Substitutions in a minibinder against probable cold shock protein A

The target is probable cold shock protein A: MAQGTVKWFNAEKGFGFIAPEDGSADVFVHYSEIQGNGFRTLEENQRVEFEVGEGAKGPQAQQVHAL

The starting design is a 94-residue minibinder: QVIIFERSKDSIYLFVELDNPSEDALKLLEEIKDLAEDFAKEAKELGFKVSSNFDPEEKFFYVAVSRSKGKDLSEVDEIKEELKELVAKLKELQ

A model of the two together, with the target as the first chain:
Amino acid sequence: MAQGTVKWFNAEKGFGFIAPEDGSADVFVHYSEIQGNGFRTLEENQRVEFEVGEGAKGPQAQQVHAL
Amino acid sequence: QVIIFERSKDSIYLFVELDNPSEDALKLLEEIKDLAEDFAKEAKELGFKVSSNFDPEEKFFYVAVSRSKGKDLSEVDEIKEELKELVAKLKELQ
Repeated sequence: MAQGTVKWFNAEKGFGFIAPEDGSADVFVHYSEIQGNGFRTLEENQRVEFEVGEGAKGPQAQQVHAL
Repeated sequence: QVIIFERSKDSIYLFVELDNPSEDALKLLEEIKDLAEDFAKEAKELGFKVSSNFDPEEKFFYVAVSRSKGKDLSEVDEIKEELKELVAKLKELQ
């Protein structure tokens, strides 16, 4: 599991990017990978834990949990 | 169709998704995609961190370029400005 900070998330379109804390490239996140109750959204500057894997839209964050 | 172009002081993002695009929009999208691929390649060669998807069968693609330790995004400004120009034209077609 990696950690990072949400750079931005467009809730209307359902996607955004996470900046990993290790300084690696920003990672695409789709709303379907966001874990938790209610609306699957993220807030700018939200800290998250995630896995990097191959999704339907190419490399992306998976199993994203707000910290 | 969503076009996000920016914009932290240390990162550049382009995301394009079209729904039922016109023939003219498709032609311009191909130009944008080609230039974005060149941008991603050039940025990676300069040592930037690059995350991208250019699936030829999808009507969307993205490029995220972030600073690797100490690098200045101004080194890619010229191709970035060309991309901005093409993206602006695509928005006018929609």

Every structure and binding effect here is inferred by computation, and none has been observed.

1. We begin with R7Q and S51M. The binder's Arg7, in strand 1, has no lasting target contact, while Ser51, in strand 3, hydrogen-bonds to the backbone of the target's Asp26. The outcome is a predicted loss, and the mutant cannot be placed reliably. Methionine lacks the hydroxyl for that bond, a possible cause, though both residues change at once.

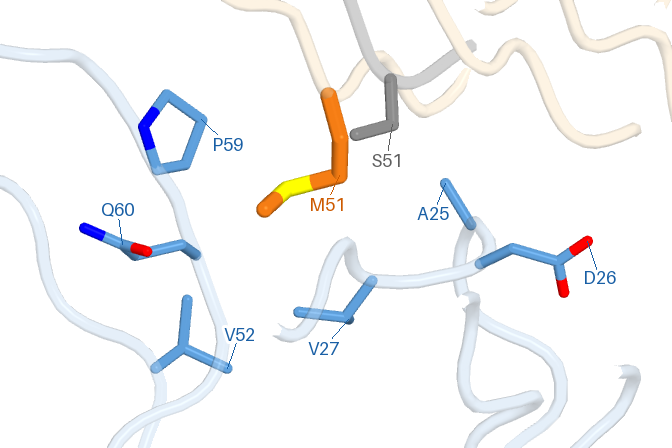
S51M near the target's Ala25, Asp26, Val27 and Pro59, with the old side chain gray, the new one orange and target residues blue. Each close-up shows one of several predicted models, with close polar atoms joined by dashes; a bond that most other predictions lack is treated as absent in the text.

2. F60A and Y62L alter strand 4. The binder's Phe60 rests against the target's Lys57, and Tyr62 lies on the target's Phe17 and Phe28 while hydrogen-bonding to the Pro59 backbone. This mutant is inferior by the score, with an uncertain placement. Removing both rings probably sacrifices too much contact surface.

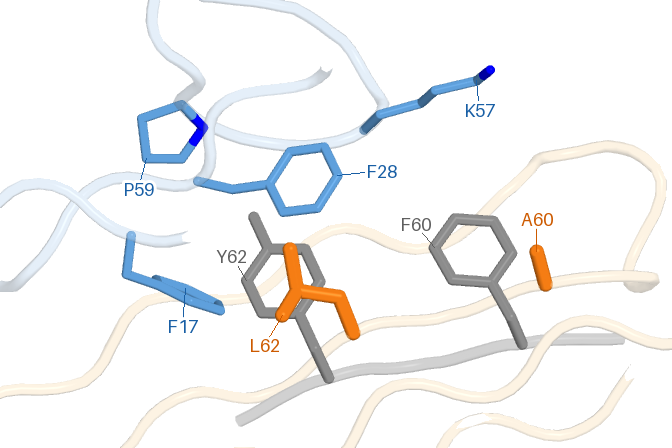
Y62L and F60A with the target's Phe17, Phe28, Lys57 and Pro59.

3. F15V shrinks a strand 2 residue that touches the target's Phe15 and Phe28. It is computed to be favorable and gives us a new working design. The binder's Val15 now meets the target's Phe15 and Phe17. A compact, branched side chain suits a strand and may fit these rings better than another ring does.

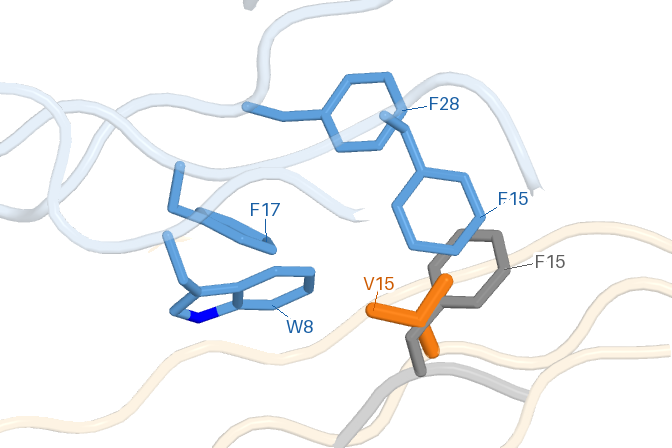
F15V with the target's Trp8, Phe15, Phe17 and Phe28.

4. Next come Q1E, V2F, Y13E and E17W. The binder's Gln1 grazes the target's Lys13, Val2 touches the target's Lys13 and Phe15, and Glu17 has no regular partner. Its Tyr13, in strand 2, lies against the target's Trp8, Phe17 and Asp26, hydrogen-bonding to Lys7 and Asp26. We get a predicted loss and no dependable binding geometry. Trading that ring for a negative charge near the target's Asp26 is a plausible contributor.

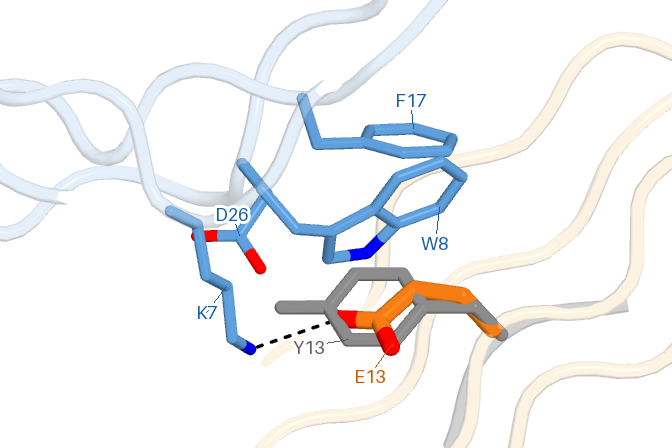
Y13E with the target's Lys7, Trp8, Phe17 and Asp26.

5. Q1Y, V2Y, R7W and Y13N again replace the binder's Gln1, Val2 and well-connected Tyr13, along with the unengaged Arg7. The set is computed to be unfavorable, and the model settles on no clear arrangement. Asparagine can hydrogen-bond but offers little surface to the target's rings, though any of these substitutions could matter.

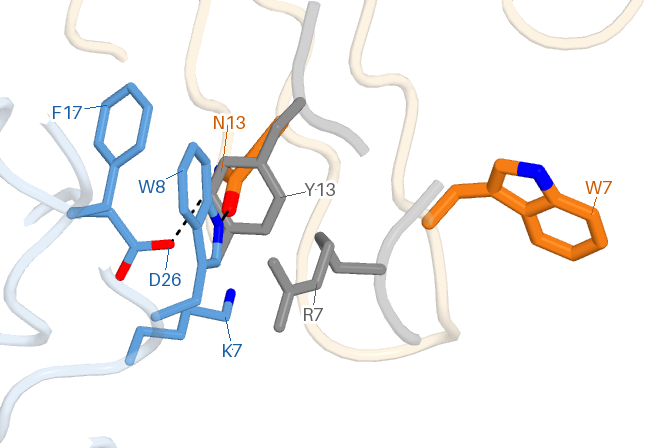
Y13N and R7W with the target's Lys7, Trp8, Phe17 and Asp26.

6. V2L and V15A change the binder's Val2, against the target's Lys13 and Phe15, and Val15, against the target's Phe15 and Phe17. The mutant is inferior by the score. Leucine keeps its partners and the binder's Asp10 pairs with the target's Lys7, but alanine no longer reaches the target's Phe17. Position 15 may now be too small.

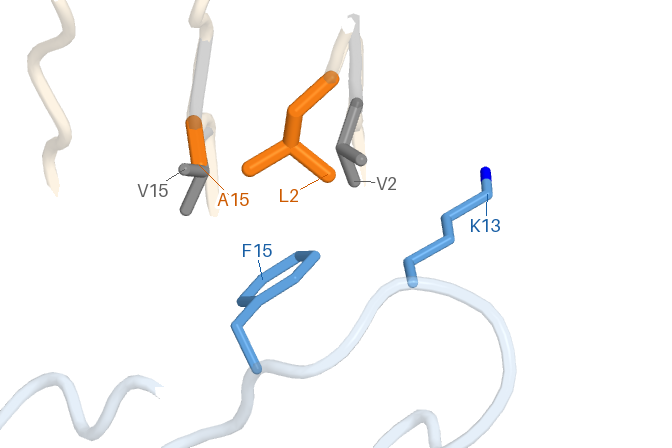
V2L and V15A with the target's Lys13 and Phe15, the old binder laid onto the new pose.

7. A64S adds a hydroxyl to a strand 4 residue touching the target's Phe17. The predicted effect is neutral, so the working design stays. Serine retains that contact, and the binder's Ser66 gains a hydrogen bond to the target's Asp26. Either small side chain seems to fit.

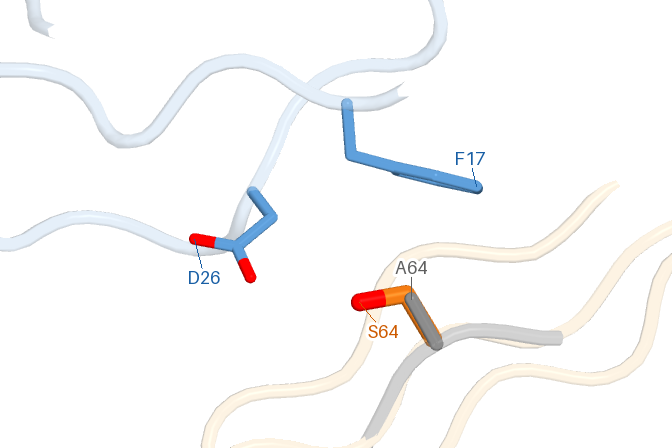
A64S with the target's Phe17 and Asp26.

8. V2S puts a polar residue in strand 1, where valine meets the target's Lys13 and Phe15. It is about equal by the score and is not kept. Serine touches only the target's Phe15, while the binder's Asp10 forms a salt bridge with the target's Lys7. Apparently position 2 need not be hydrophobic.

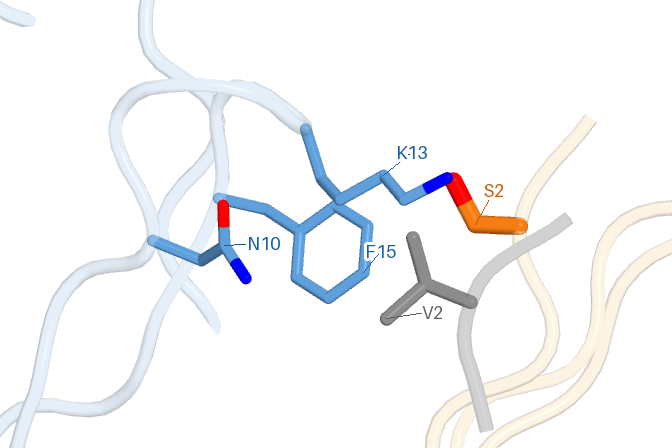
V2S with the target's Asn10, Lys13 and Phe15.

9. Y13V and E58I replace the binder's Tyr13, with its ring contacts and hydrogen bonds to the target's Lys7 and Asp26, and Glu58, a loop residue without a lasting partner. A predicted loss follows, with the placement again in doubt. Valine, like glutamate and asparagine, probably cannot cover what tyrosine covers, although position 13 never changes alone.

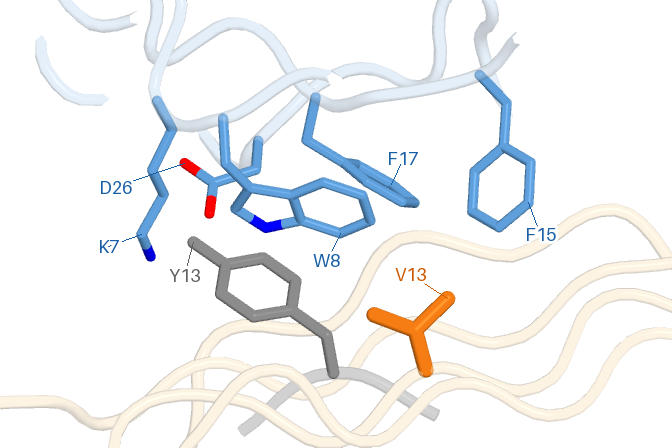
Y13V with the target's Lys7, Trp8, Phe15, Phe17 and Asp26.

10. Now consider E6K, E37R, N53G and K89E. The binder's Asn53, in strand 3, hydrogen-bonds to the backbone of the target's Lys57; Glu6 in strand 1 and the helical Glu37 and Lys89 have no persistent contacts. The mutant is superior by the score and becomes the working design. Its Lys6 lies against the target's Trp8, Gly53 only brushes the target's Lys57 and Gly58, and the helical positions remain unengaged. The binder also gains contacts from Gln1, Asp55 and Ser66 to the target's Lys13, Lys57 and Asp26, respectively. Lysine's long chain may suit the tryptophan ring, but we cannot divide the credit.

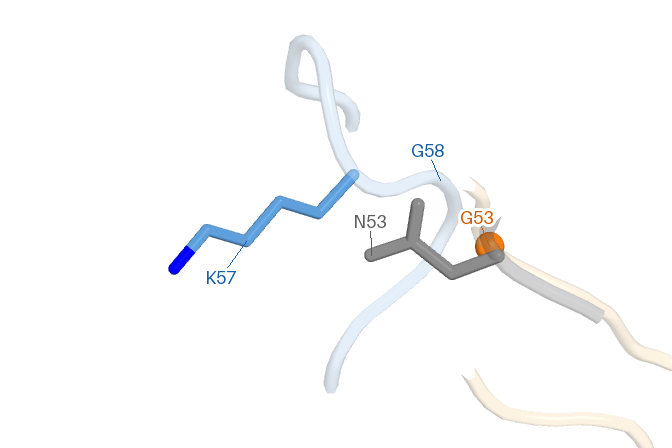
N53G with the target's Lys57 and Gly58.

11. Q1T and Y62F change the binder's Gln1, whose backbone hydrogen-bonds to the target's Lys13, and Tyr62, which contacts the target's Phe17, Phe28 and Pro59. The pair is computed to be neutral and is set aside. Threonine keeps the backbone bond, and phenylalanine keeps the ring contacts without bonding to Pro59. The binder's Ser11 and Ser66 also lose hydrogen bonds. The tyrosine hydroxyl looks dispensable.

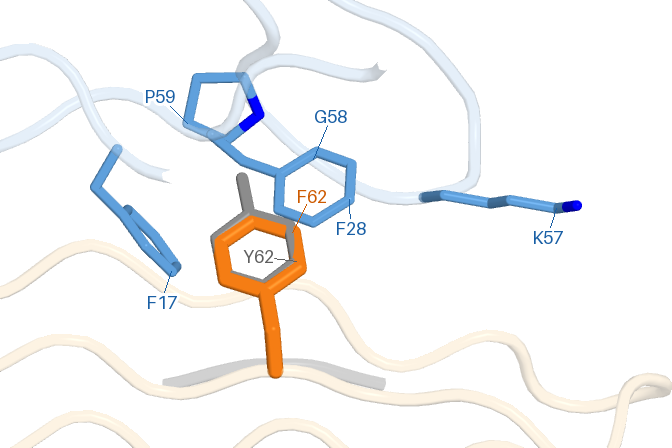
Y62F with the target's Phe17, Phe28 and Lys57 to Pro59.

12. F54I and Y62E replace the binder's Phe54, which skims the target's Ala56 and Lys57 from strand 3, and Tyr62, on the target's Phe17 and Phe28. Here the predicted loss is large, and no trustworthy complex emerges. Burying a carboxylate against aromatic rings is probably costly, though F54I may contribute.

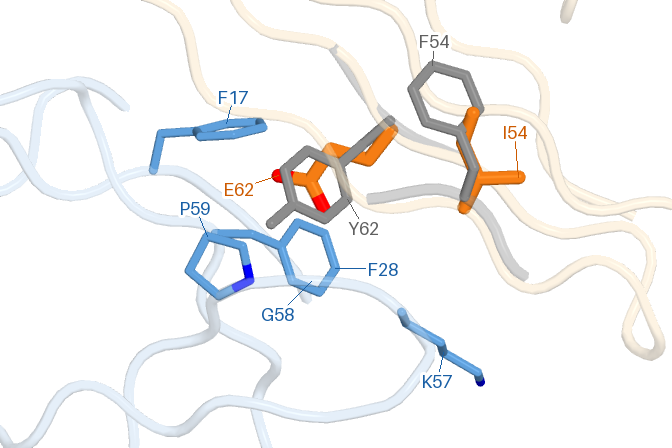
Y62E and F54I with the target's Phe17, Phe28 and Lys57 to Pro59, the mutant laid onto the earlier design's pose.

13. Take S51A, E58Q, F60L and Y62A together. The binder's Ser51 bonds to the target's Asp26 backbone, and Glu58 now forms a salt bridge with the target's Lys57. Its Phe60 touches the target's Phe28 and Lys57, and Tyr62 the target's Phe17, Phe28 and Pro59. The mutant is far inferior by the score. Ala51 makes only glancing contact, Gln58 has no partner, Leu60 and Ala62 retain just the target's Phe28, and the binder's Gln1 loses its bond. These losses likely add up.

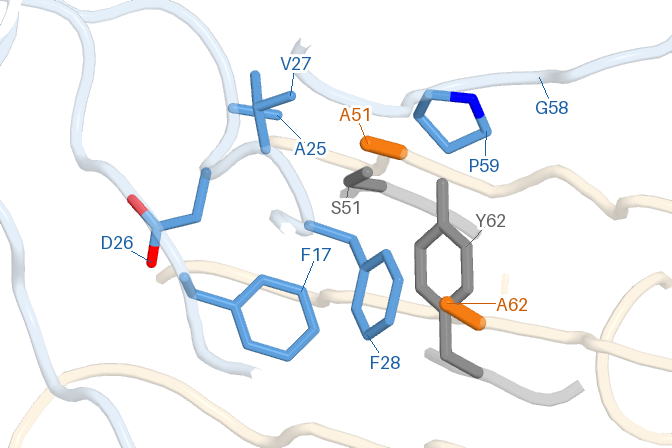
Y62A and S51A with the target's Phe17, Asp26, Phe28 and Pro59.

14. Y62Q alone replaces the tyrosine that lies on the target's Phe17 and Phe28 and bonds to Pro59. We see essentially no predicted change, and the working design stands. Glutamine touches the target's Phe17 and hydrogen-bonds to the Lys57 backbone, while the binder's Ser66 loses its bond. A long, neutral amide can apparently stand in for the ring.

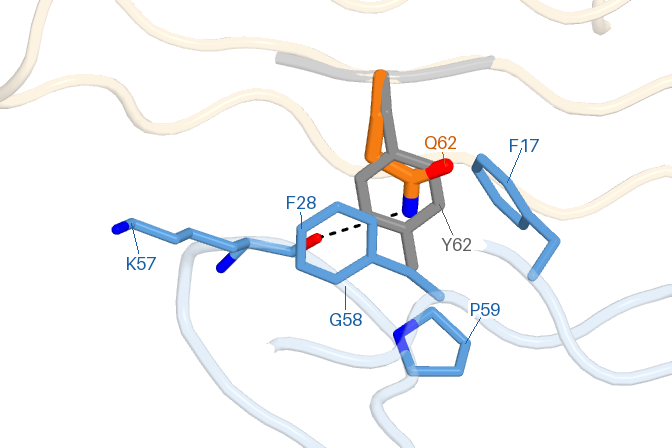
Y62Q with the target's Phe17, Phe28 and Lys57 to Pro59.

15. S11K and S66R replace serines in strands 2 and 4 that hydrogen-bond to the target's Lys7 and Asp26, respectively. This is computed to be unfavorable. Both new residues form salt bridges with the target's Asp26, and the arginine also bonds to the target's Gly23 and Ser24 backbone. But the binder's Lys11 sits close to the target's Lys7, and their repulsion may outweigh those additions.

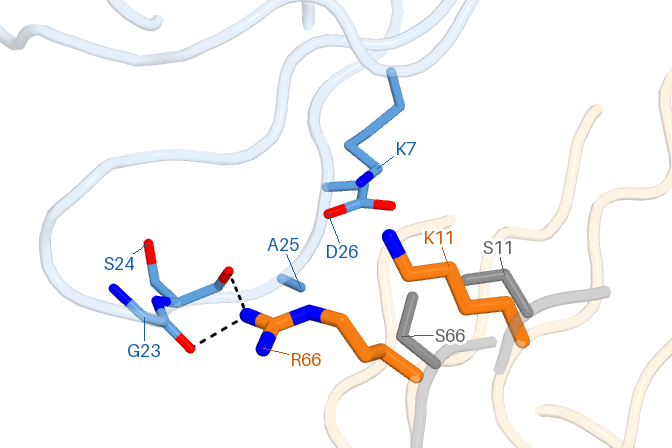
S66R and S11K with the target's Lys7 and Gly23 to Asp26.

16. V2S and Y62Q return together, replacing the valine on the target's Lys13 and Phe15 and the tyrosine on its Phe17, Phe28 and Pro59. The pair brings a predicted gain and enters the working design. Ser2 touches the target's Phe15, and Gln62 touches the target's Phe17 and bonds to the Lys57 backbone. The binder's Asp55 adds contact with the target's Ala56, while Ser66 loses its bond. Each substitution was neutral alone, and the contacts do not clearly explain the combination.

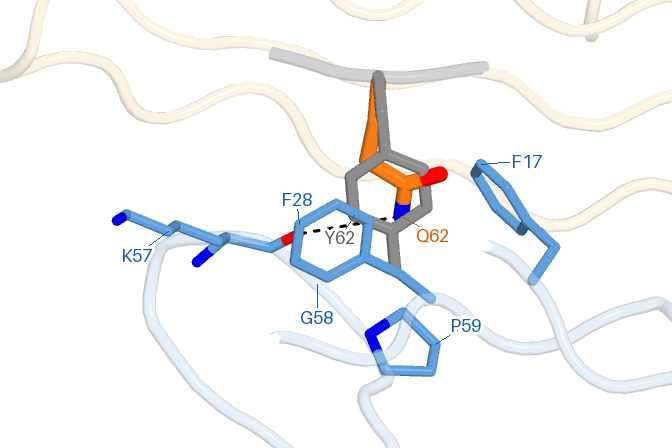
Y62Q with the target's Phe17, Phe28 and Lys57 to Pro59.

17. I4L and L29F change the binder's Ile4, touching the target's Phe15 from strand 1, and Leu29, in helix 1 with no target partner. The mutant is superior by the score, and we carry it forward. Leu4 reaches the target's Trp8, Lys13 and Phe15, while Phe29 stays unengaged. The binder's Gln1 loses its bond, and Gln62 leaves the target's Phe17. Leucine's broader coverage may help, though L29F could act through the fold.

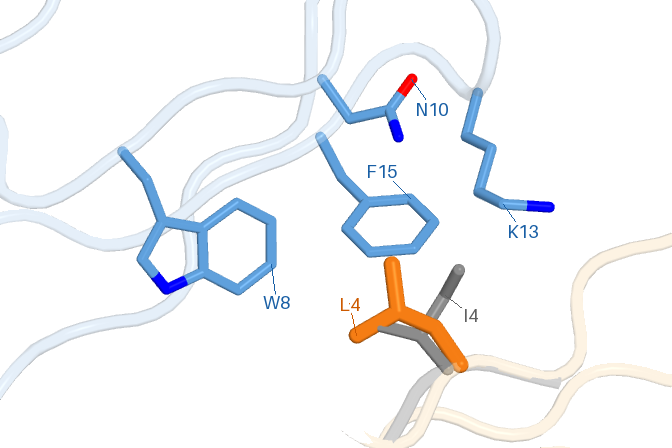
I4L with the target's Trp8, Asn10, Lys13 and Phe15.

18. L28K and I32V alter helix 1 residues that have no sustained contact with the target. They are computed to be favorable and join the working design. Neither new residue engages the target, though the binder's Ser2 now touches the target's Lys13. The contacts explain little; an indirect effect on the fold is possible.

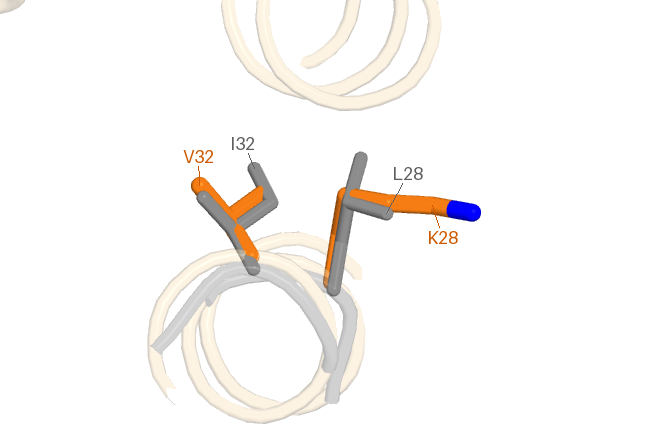
L28K and I32V, with no target residue close enough to draw.

19. S51M and A64S replace the serine bonded to the target's Asp26 backbone and the alanine on the target's Phe17. The result is a predicted loss, so neither is kept. Met51 touches the target's Val27 and Pro59, and Ser64 keeps its contact and bonds to the target's Asp26 backbone. The binder's Ser66 regains its bond, but Gln62 switches from the target's Lys57 to Pro59, and Glu58 loses its salt bridge. Since A64S was neutral earlier, the bulky methionine is the likelier cause.

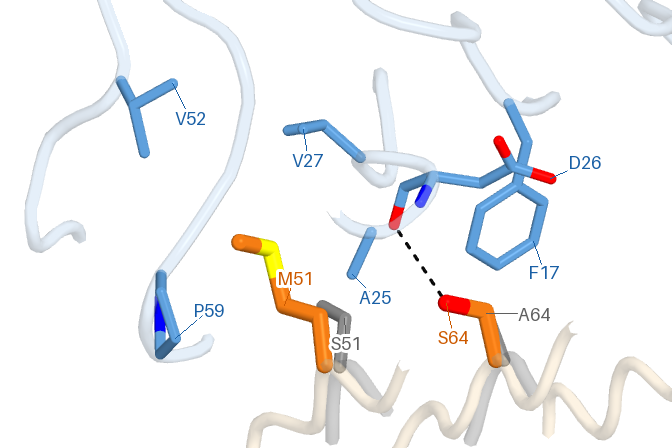
S51M and A64S with the target's Phe17, Asp26, Val27 and Pro59.

Mutant 18 is the best overall, far superior to the start by the score, with a confidently predicted interface: QSILFKRSKDSIYLVVELDNPSEDALKKFEEVKDLARDFAKEAKELGFKVSSGFDPEEKFFQVAVSRSKGKDLSEVDEIKEELKELVAELKELQ

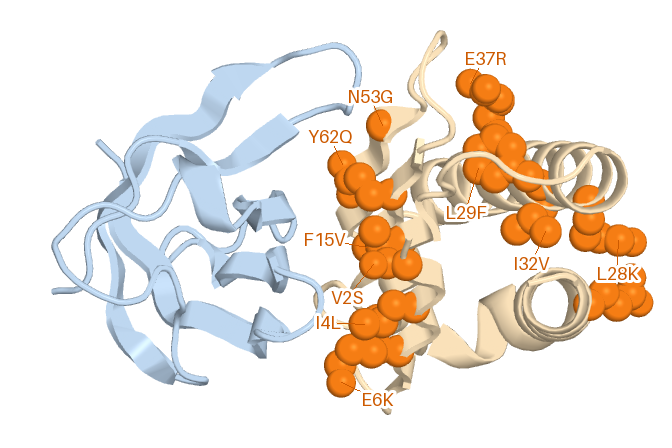
The final complex, with the target pale blue, the binder pale orange and side chains that differ from the start as orange spheres.

So what does this target want? The predictions favor a binder sheet covering its aromatic strand residues, Trp8, Phe15, Phe17 and Phe28. On the binder, that means leucine at 4, a long side chain such as lysine at 6, tyrosine at 13, a compact valine at 15, phenylalanine at 60 and something small at 64. Position 62 accepts an aromatic ring or glutamine, with glutamine favored alongside serine at 2. Around this patch, the predictions favor a small hydrogen-bonding serine at 51 for the target's Asp26 backbone, and the binder's Asp55 and Glu58 pair with the target's Lys57.

They disfavor replacing the binder's Tyr13 or Ser51, alanine at 15, glutamate at 62, removing the rings at 60 and 62 together, and a positive charge beside the target's Lys7. Most of these lessons come from combined substitutions and remain tentative; valine at 15 is the one predicted gain traced to a single change.